# Mutating an antibody Fv against a ribosomal protein L7/L12 domain

The starting design is an antibody Fv set against a largely helical surface of a ribosomal protein L7/L12 C-terminal domain-containing protein from Actinomycetota. All structures and binding effects here are predictions from modelled interfaces, not measurements.

Target: MTSTNDIYERLGALEQLVKHLYERTGVPMPDLAAIARNEVSARVRELVASGNKIGAIKAYRDETNVDLATATRVIESLYA

Starting design: VH: EVQLQQSGPELVKPGASVKISCKASGYISDGPFSNWMKQSPEKSLEWIGEINARTGKTTDNQKFKAKATLTVDKSSSTAYMQLKSLTSEDSAVYYCARGLGLYWGQGTSVTVSS VL: DIVLTQSPASLAVSLGQRATISCRASESVAKDEYDVLQWYQQKPGQPPKVLIYANDTLQSGVPARFSGSGSGTDFSLNIHPVEEDDIAMYFCQQIAQYPYTFGGGTKLEIK

In silico complex, binder last:
Amino acid sequence: MTSTNDIYERLGALEQLVKHLYERTGVPMPDLAAIARNEVSARVRELVASGNKIGAIKAYRDETNVDLATATRVIESLYA
Amino acid sequence: EVQLQQSGPELVKPGASVKISCKASGYISDGPFSNWMKQSPEKSLEWIGEINARTGKTTDNQKFKAKATLTVDKSSSTAYMQLKSLTSEDSAVYYCARGLGLYWGQGTSVTVSS
Amino acid sequence: DIVLTQSPASLAVSLGQRATISCRASESVAKDEYDVLQWYQQKPGQPPKVLIYANDTLQSGVPARFSGSGSGTDFSLNIHPVEEDDIAMYFCQQIAQYPYTFGGGTKLEIK
Repeated sequence: MTSTNDIYERLGALEQLVKHLYERTGVPMPDLAAIARNEVSARVRELVASGNKIGAIKAYRDETNVDLATATRVIESLYA
Repeated sequence: EVQLQQSGPELVKPGASVKISCKASGYISDGPFSNWMKQSPEKSLEWIGEINARTGKTTDNQKFKAKATLTVDKSSSTAYMQLKSLTSEDSAVYYCARGLGLYWGQGTSVTVSS
Repeated sequence: DIVLTQSPASLAVSLGQRATISCRASESVAKDEYDVLQWYQQKPGQPPKVLIYANDTLQSGVPARFSGSGSGTDFSLNIHPVEEDDIAMYFCQQIAQYPYTFGGGTKLEIK
């Protein structure tokens, strides 16, 4: 049975492995904390409010370096 | 891996109705927006409308408002489009899409024949 | 409605050369400092596949030989060098305002 501590230890190990893989490619690693919290900047919130989904997605990616699929999910989640 | 699975091809008579399904799975399956497109045999693409699965709100292309009705089933992550009063001009491949065109379903061929 | 006019309707290009496809909008597709225009590739029997979004941002997994440029109302998709795998239809789409609209398409062939 996997304990909560085991889960956190596995997540930490996976994050380090993912970081290593990104470093080998030269691609900047995404902001995992922003992804987990669905947090967006005031600029992104303004773009969402104006109905500019593509602008919001691009702005969010510029700020967090997440991939397009992740950015799309985050931005679309902000709509009622 | 994101997948959009559409229902199979339809061969129907004029005046009939069809209901096309589009089931999302994977990373974006819980996103609220589904878009629908029509591609005519001449390969032109037209946007039919968009539905927000969380609110049920649609934004319809006026050209298709009387032809197409968009609905969703939140519990199954499935979007639907009903086409009514079919004529030969409705014969086309219909696509659902998520993520503003990032992911497309495989298409559903509708053939209206006399 | 924003009308997108693609040209040419058909284009034949030698392997290794440059293909340029034009998309002209009847009004600006700029929204909040972004040109909200997308480019799609469609091969026979397949759904369209997004190549470029926000005019010039390449989708993951799309080769760097594809590029988008332009602003406001005049946009181009460039393919250089053209490879045999690039035989397809190409469409532009604007997502700046409802109703979303597509260009008429451009067929790319290898000569």

Numbering runs sequentially along each chain. HC and LC mark the binder's heavy and light chains, and unlabelled residues belong to the target.

HC CDR-H1 lies along the stretch from A69 to Y79, while HC E50 forms a salt bridge with K53. From CDR-H3, HC L100 rests against K53, I54 and I57, and HC L102 against L68 and A69. LC CDR-L1 covers L47, N52 and K58, and framework residue LC Y53 hydrogen-bonds to R61.

## HC L100R, HC L102V

Q: What follows from changing both CDR-H3 leucines?

A: The mutant is predicted to bind more weakly than the starting design. No reliable pose emerges, but arginine may be repelled by K53, and valine may fall short of L68 and A69.

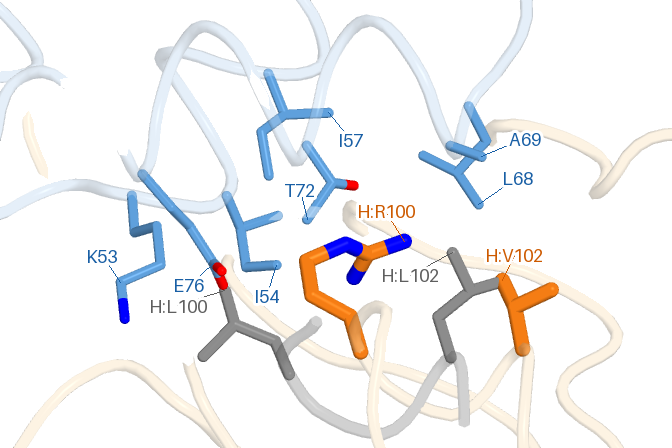
HC L100R and L102V near K53, I54 and L68, with old side chains gray, new ones orange and target residues blue. In every panel, a dashed line is a polar contact in that particular model; the text follows the consensus of the predictions, so the two can differ.

## HC T55Y, HC G99T, LC Y53R

Q: How do larger CDR-H2 and CDR-H3 residues fare with a framework arginine?

A: Predicted binding is weaker, and the placement is uncertain. LC Y53R puts positive charge where tyrosine met R61, which could be repulsive. The HC positions only grazed A80 and T72.

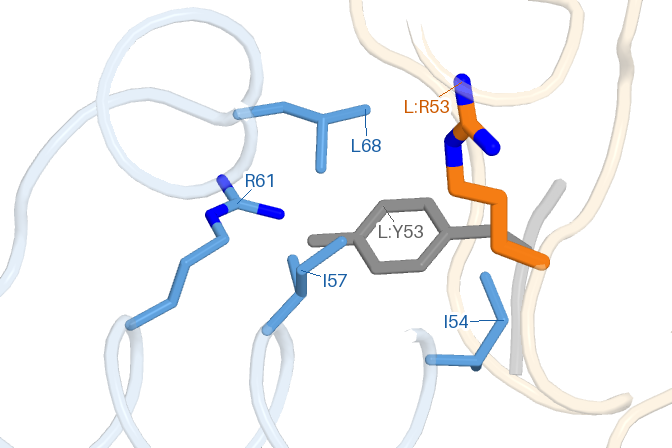
LC Y53R with I57, R61 and L68.

## HC Y27V, HC L100H

Q: What about valine in CDR-H1 and histidine in CDR-H3?

A: This pair is also predicted to bind more weakly, without a dependable pose. Valine cannot reproduce the tyrosine's hydrogen bond to T70, and polar histidine may suit I54 and I57 poorly.

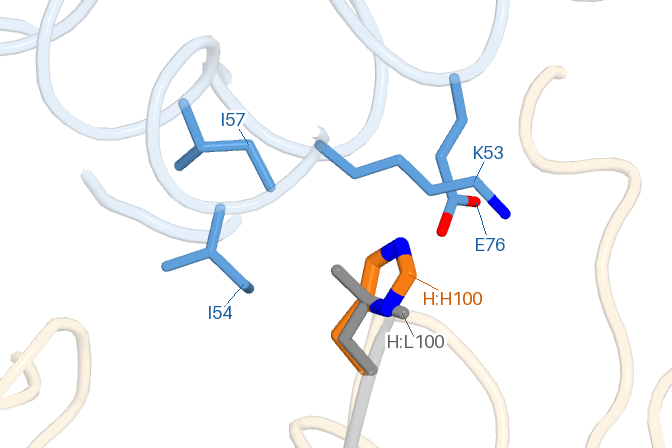
HC L100H beside K53, I54 and I57.

## HC D30P, HC R54W, LC Y53T

Q: How do CDR-H1 proline, CDR-H2 tryptophan and framework threonine combine?

A: Predicted binding is about the same, so the starting design remains the running best. HC W54 trades a hydrogen bond to the S77 backbone for packing against S77 and A80. HC P30 makes no lasting contact, and LC T53 loses R61. A new salt bridge from LC D56 to K58 may compensate.

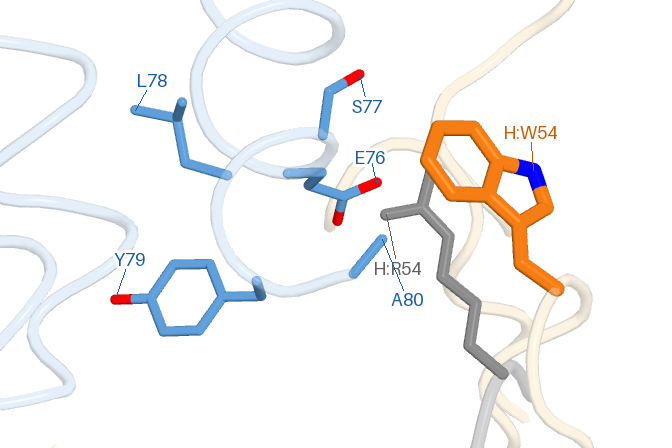
HC R54W near S77 and A80.

## HC G31S, HC P32I, HC L100I, LC Y53T

Q: What if that threonine accompanies changes in CDR-H1 and CDR-H3?

A: Again, predicted binding hardly moves, and nothing is kept. HC S31 and the HC I32 backbone hydrogen-bond to E76, while HC I100 holds K53 and I54 but loses I57. The R61 hydrogen bond disappears again, suggesting it is replaceable.

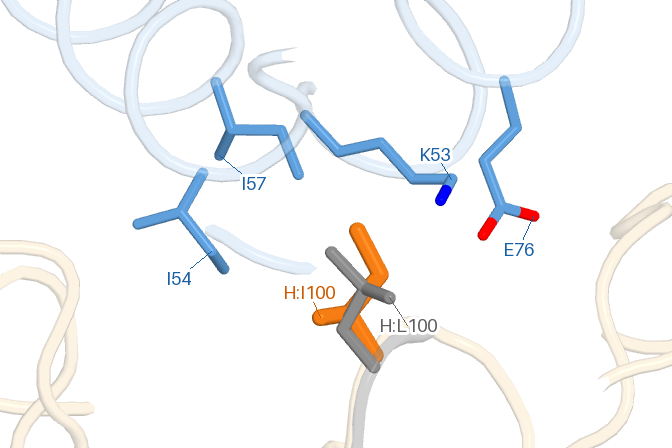
HC L100I with K53, I54 and I57.

## LC K31R, LC Y98T

Q: What do arginine in CDR-L1 and threonine in CDR-L3 do?

A: The mutant is predicted to bind much more tightly and becomes the running best. Local contacts hardly explain it: LC R31 keeps the backbone hydrogen bond to N52, and LC T98 gives up a faint touch on K53. Elsewhere, HC Y103 gains a hydrogen bond to the A69 backbone, and LC Y53 and LC T57 settle against K58, so the Fv may sit differently.

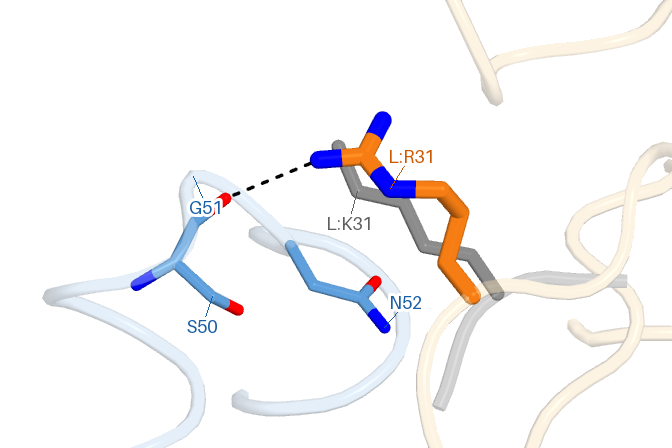
LC K31R beside S50, G51 and N52.

## HC Y27G, HC T55H, HC Y103H, LC V36Y

Q: What happens when two HC tyrosines go and CDR-L1 gains one?

A: Binding is predicted to be much weaker than in the running best. With no trustworthy pose, causes are guesses. Glycine removes the ring that lay on A69 and T70, HC H103 could disturb packing at L68 and A69, and LC Y36 may crowd I54. HC T55 had only brushed A80.

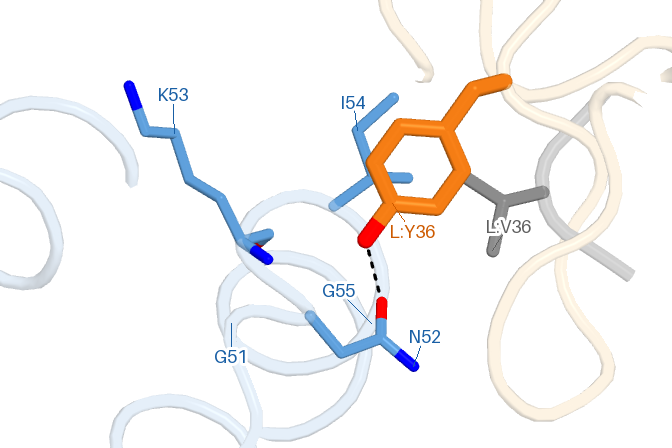
LC V36Y near N52, I54 and G55.

## LC V36S, LC I95L

Q: How does the design respond to changing these neighbours of I54?

A: It is predicted to bind more weakly. Both new residues still touch I54, but HC L100 shifts from I54 toward T72, and HC Y103 loses A69. That rearrangement may matter more than either local change.

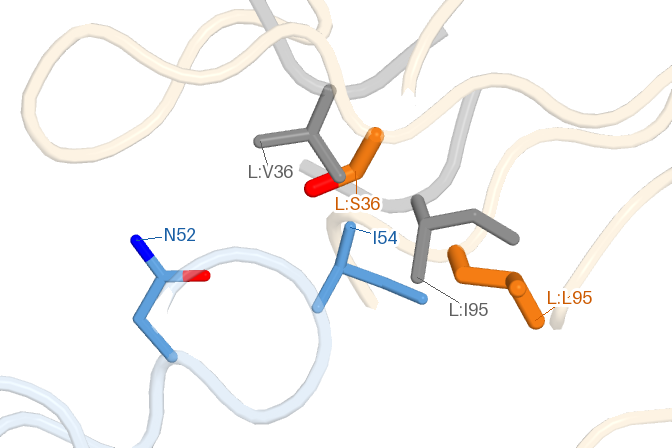
LC V36S and I95L with N52 and I54.

## HC F33L, HC N52Y, HC R54Y, LC Q59F

Q: What if CDR-H1 loses an aromatic ring while CDR-H2 and CDR-L2 gain some?

A: Much weaker binding is predicted, with no settled pose. Leucine replaces a ring that lay against K53, E76 and Y79. The tyrosines replace residues that hydrogen-bonded to the backbone of A80 and Y79, and may be too bulky there. LC Q59 scarcely reached L68.

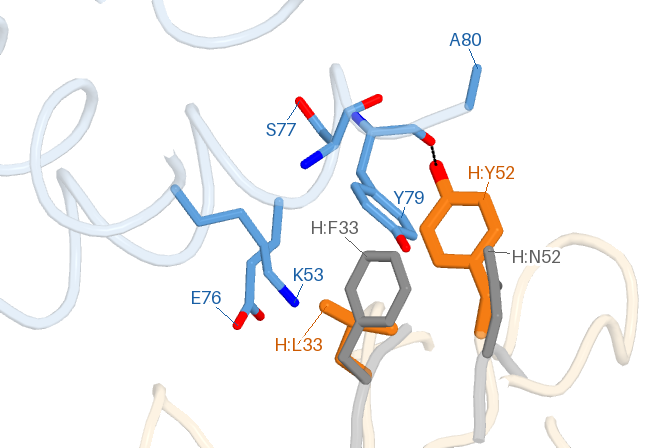
HC F33L and N52Y near E76, Y79 and A80.

## HC D30S, HC G31F, HC A53T

Q: How do serine and phenylalanine in CDR-H1 fare with threonine in CDR-H2?

A: They are predicted to bind more tightly, and all three enter the running best. Where glycine made no lasting contact, HC F31 spreads across A69, T72 and R73. This added packing plausibly outweighs the R73 salt bridge lost with HC D30. HC S30 still touches R73, while HC T53 stays off the target.

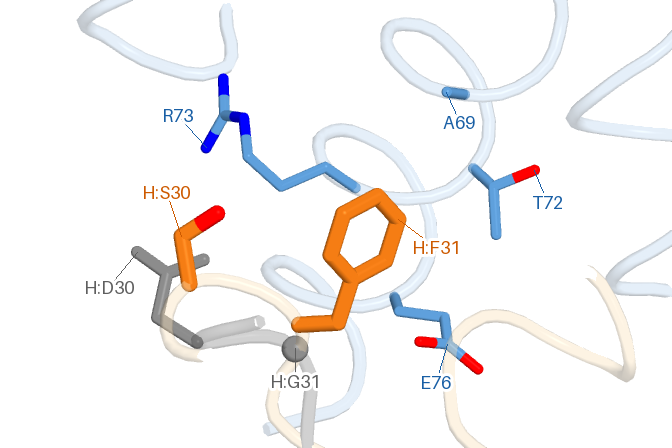
HC G31F and D30S with A69, T72 and R73.

## HC E50Q, LC D32Y, LC Y53W

Q: What comes of replacing acids in CDR-H2 and CDR-L1 and enlarging the framework ring?

A: The mutant is predicted to bind much more weakly. Neutral HC Q50 loses the K53 salt bridge, and LC Y32 loses the S50 hydrogen bond. LC W53 spreads over I54, I57, K58 and L68 but leaves R61. The broader packing apparently cannot offset the polar losses.

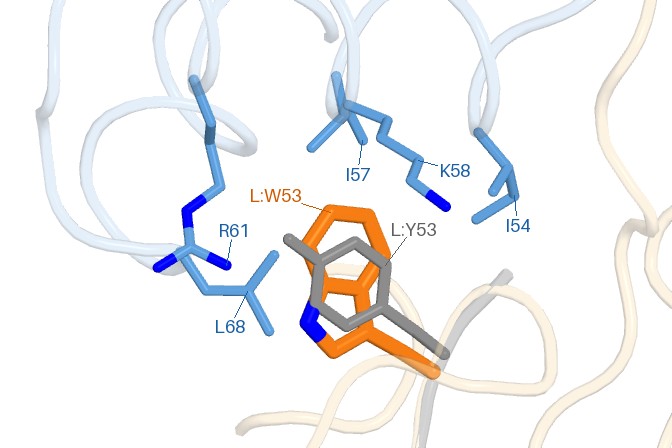
LC Y53W among I54, K58, R61 and L68.

## HC F31G, LC D32N

Q: What if glycine returns to CDR-H1 and a CDR-L1 acid becomes an amide?

A: Predicted binding is far weaker. HC G31 loses the packing across A69, T72 and R73, and its neighbours let go of R73 too. LC N32 keeps L47 and S50 and adds a hydrogen bond to N52. The missing ring seems the likelier cause, though the lost charge could contribute.

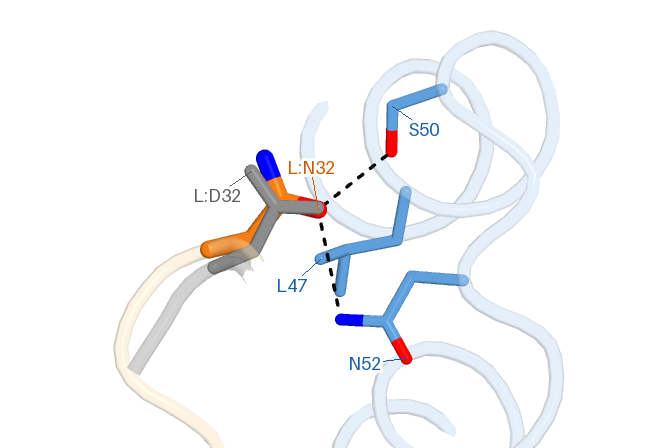
LC D32N with L47, S50 and N52.

## HC Y27K, HC N52D, LC Y34E, LC Y53H

Q: How does the interface take more ionizable side chains?

A: This mutant is predicted to bind much more weakly. LC E34 gains a K58 salt bridge but gives up L47 and G55, while LC H53 keeps the R61 hydrogen bond. HC K27 leaves R73, perhaps repelled, and HC D52 only skims A80. HC E50 also loses its K53 salt bridge.

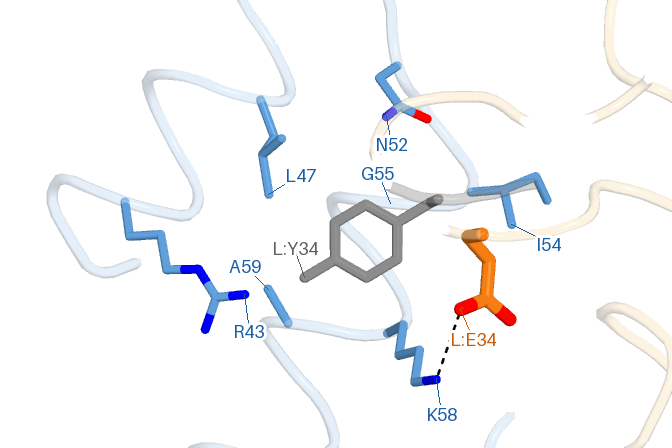
LC Y34E near L47, G55 and K58.

## HC F33S, LC Y53A

Q: What follows from shrinking aromatic residues in CDR-H1 and the LC framework?

A: The result is much weaker predicted binding. HC S33 loses the ring's packing against E76, Y79 and A80, and HC E50 ends up near the like charge of E76. LC A53 keeps L68 but loses R61. Since threonine was tolerated there earlier, suspicion falls more on HC F33S.

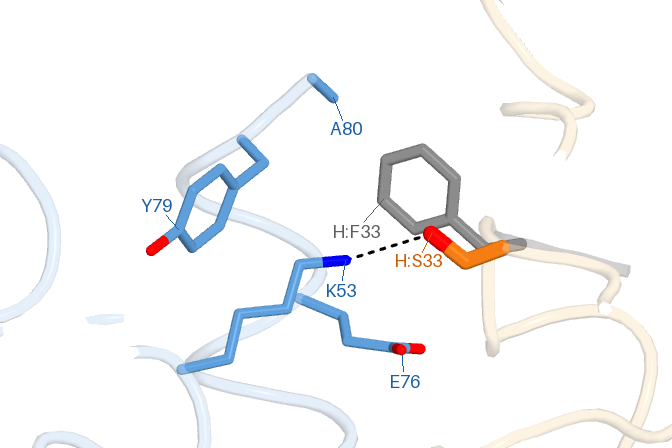
HC F33S with K53, E76, Y79 and A80.

## LC D32T, LC D56W

Q: What happens without these aspartates in CDR-L1 and CDR-L2?

A: Binding is predicted to weaken. LC T32 stays against L47 and switches its hydrogen bond from S50 to N52. LC W56 forfeits the K58 salt bridge without finding a steady contact, plausibly the greater cost.

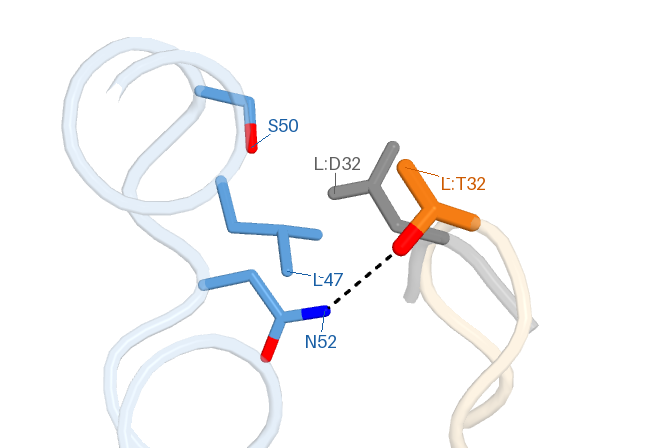
LC D32T beside L47, S50 and N52.

## HC L100M, LC Y34D, LC V36S, LC T57D

Q: How does CDR-H3 methionine combine with polar changes in CDR-L1 and CDR-L2?

A: The mutant is predicted to bind more tightly, and all four mutations join the running best. Leucine had come to touch just K53 and T72. Flexible HC M100 also reaches I54, I57 and E76, and its backbone hydrogen-bonds to E76. LC D34 forms a K58 salt bridge and, unlike the earlier glutamate, keeps G55 and hydrogen-bonds to N52.

LC S36 and LC D57 make only marginal contact, HC E50 loses its salt bridge, and LC D32 leaves L47 and S50. Methionine and LC D34 look like the main contributors, but neither is tested alone.

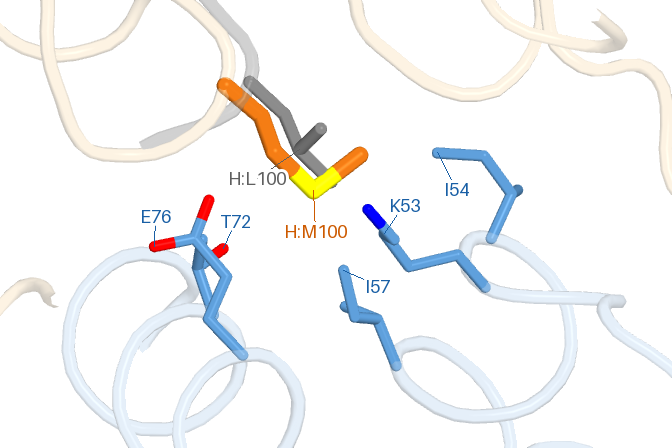
HC L100M among K53, I54, I57, T72 and E76.

## HC S30K, HC F33I, HC M100S, LC A54P

Q: What do CDR-H3 serine and CDR-L2 proline do alongside CDR-H1 lysine and isoleucine?

A: Together they are predicted to bind much more weakly. HC S100 hydrogen-bonds to K53 and E76 but abandons I54, I57 and T72, and HC I33 loses Y79 and A80. HC K30 sits against the like-charged R73, while LC P54 moves from K58 to I54. Lost nonpolar packing is a likely cause.

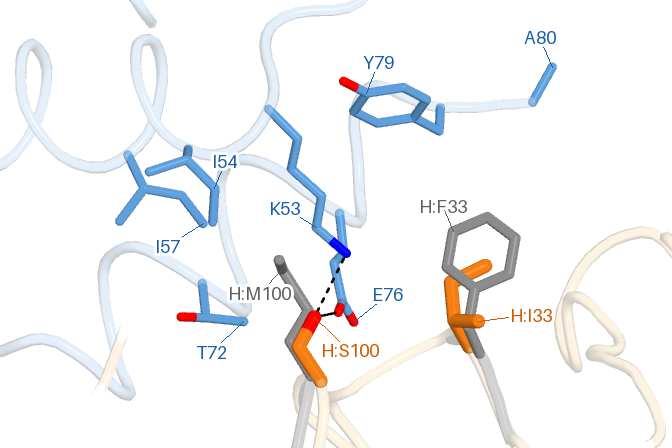
HC M100S and F33I near I54, E76 and Y79.

## The final design

The best design carries HC D30S, G31F, A53T and L100M with LC K31R, Y34D, V36S, T57D and Y98T. It is predicted to bind much more tightly than the start, with moderate confidence in the modelled interface.

Final design: VH: EVQLQQSGPELVKPGASVKISCKASGYISSFPFSNWMKQSPEKSLEWIGEINTRTGKTTDNQKFKAKATLTVDKSSSTAYMQLKSLTSEDSAVYYCARGMGLYWGQGTSVTVSS VL: DIVLTQSPASLAVSLGQRATISCRASESVARDEDDSLQWYQQKPGQPPKVLIYANDDLQSGVPARFSGSGSGTDFSLNIHPVEEDDIAMYFCQQIAQTPYTFGGGTKLEIK

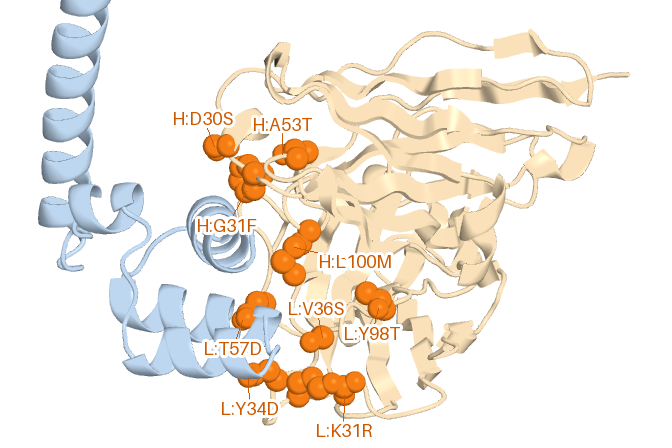
The whole final complex, with the target pale blue, the binder pale orange and side chains that differ from the start as orange spheres.

## What this target wants

The predictions favor aromatic rings at HC 31, across A69, T72 and R73, and at HC 33, against E76, Y79 and A80. They favor a long, flexible nonpolar side chain at HC 100, reaching I54 and I57, with leucine retained at HC 102 against L68.

On the other chain, they favor a short acid at LC 34 between N52 and K58, and retaining the aspartates at LC 32 and LC 56. LC R31 with LC T98 brings the largest predicted gain, for unclear reasons. LC Y53 meets R61 and L68, although threonine can be tolerated there.

The predictions disfavor polar or charged side chains at HC 100, loss of the CDR-H1 rings, and new positive charges facing K53, R61 or R73. Because every mutant combines mutations, these preferences remain inferences.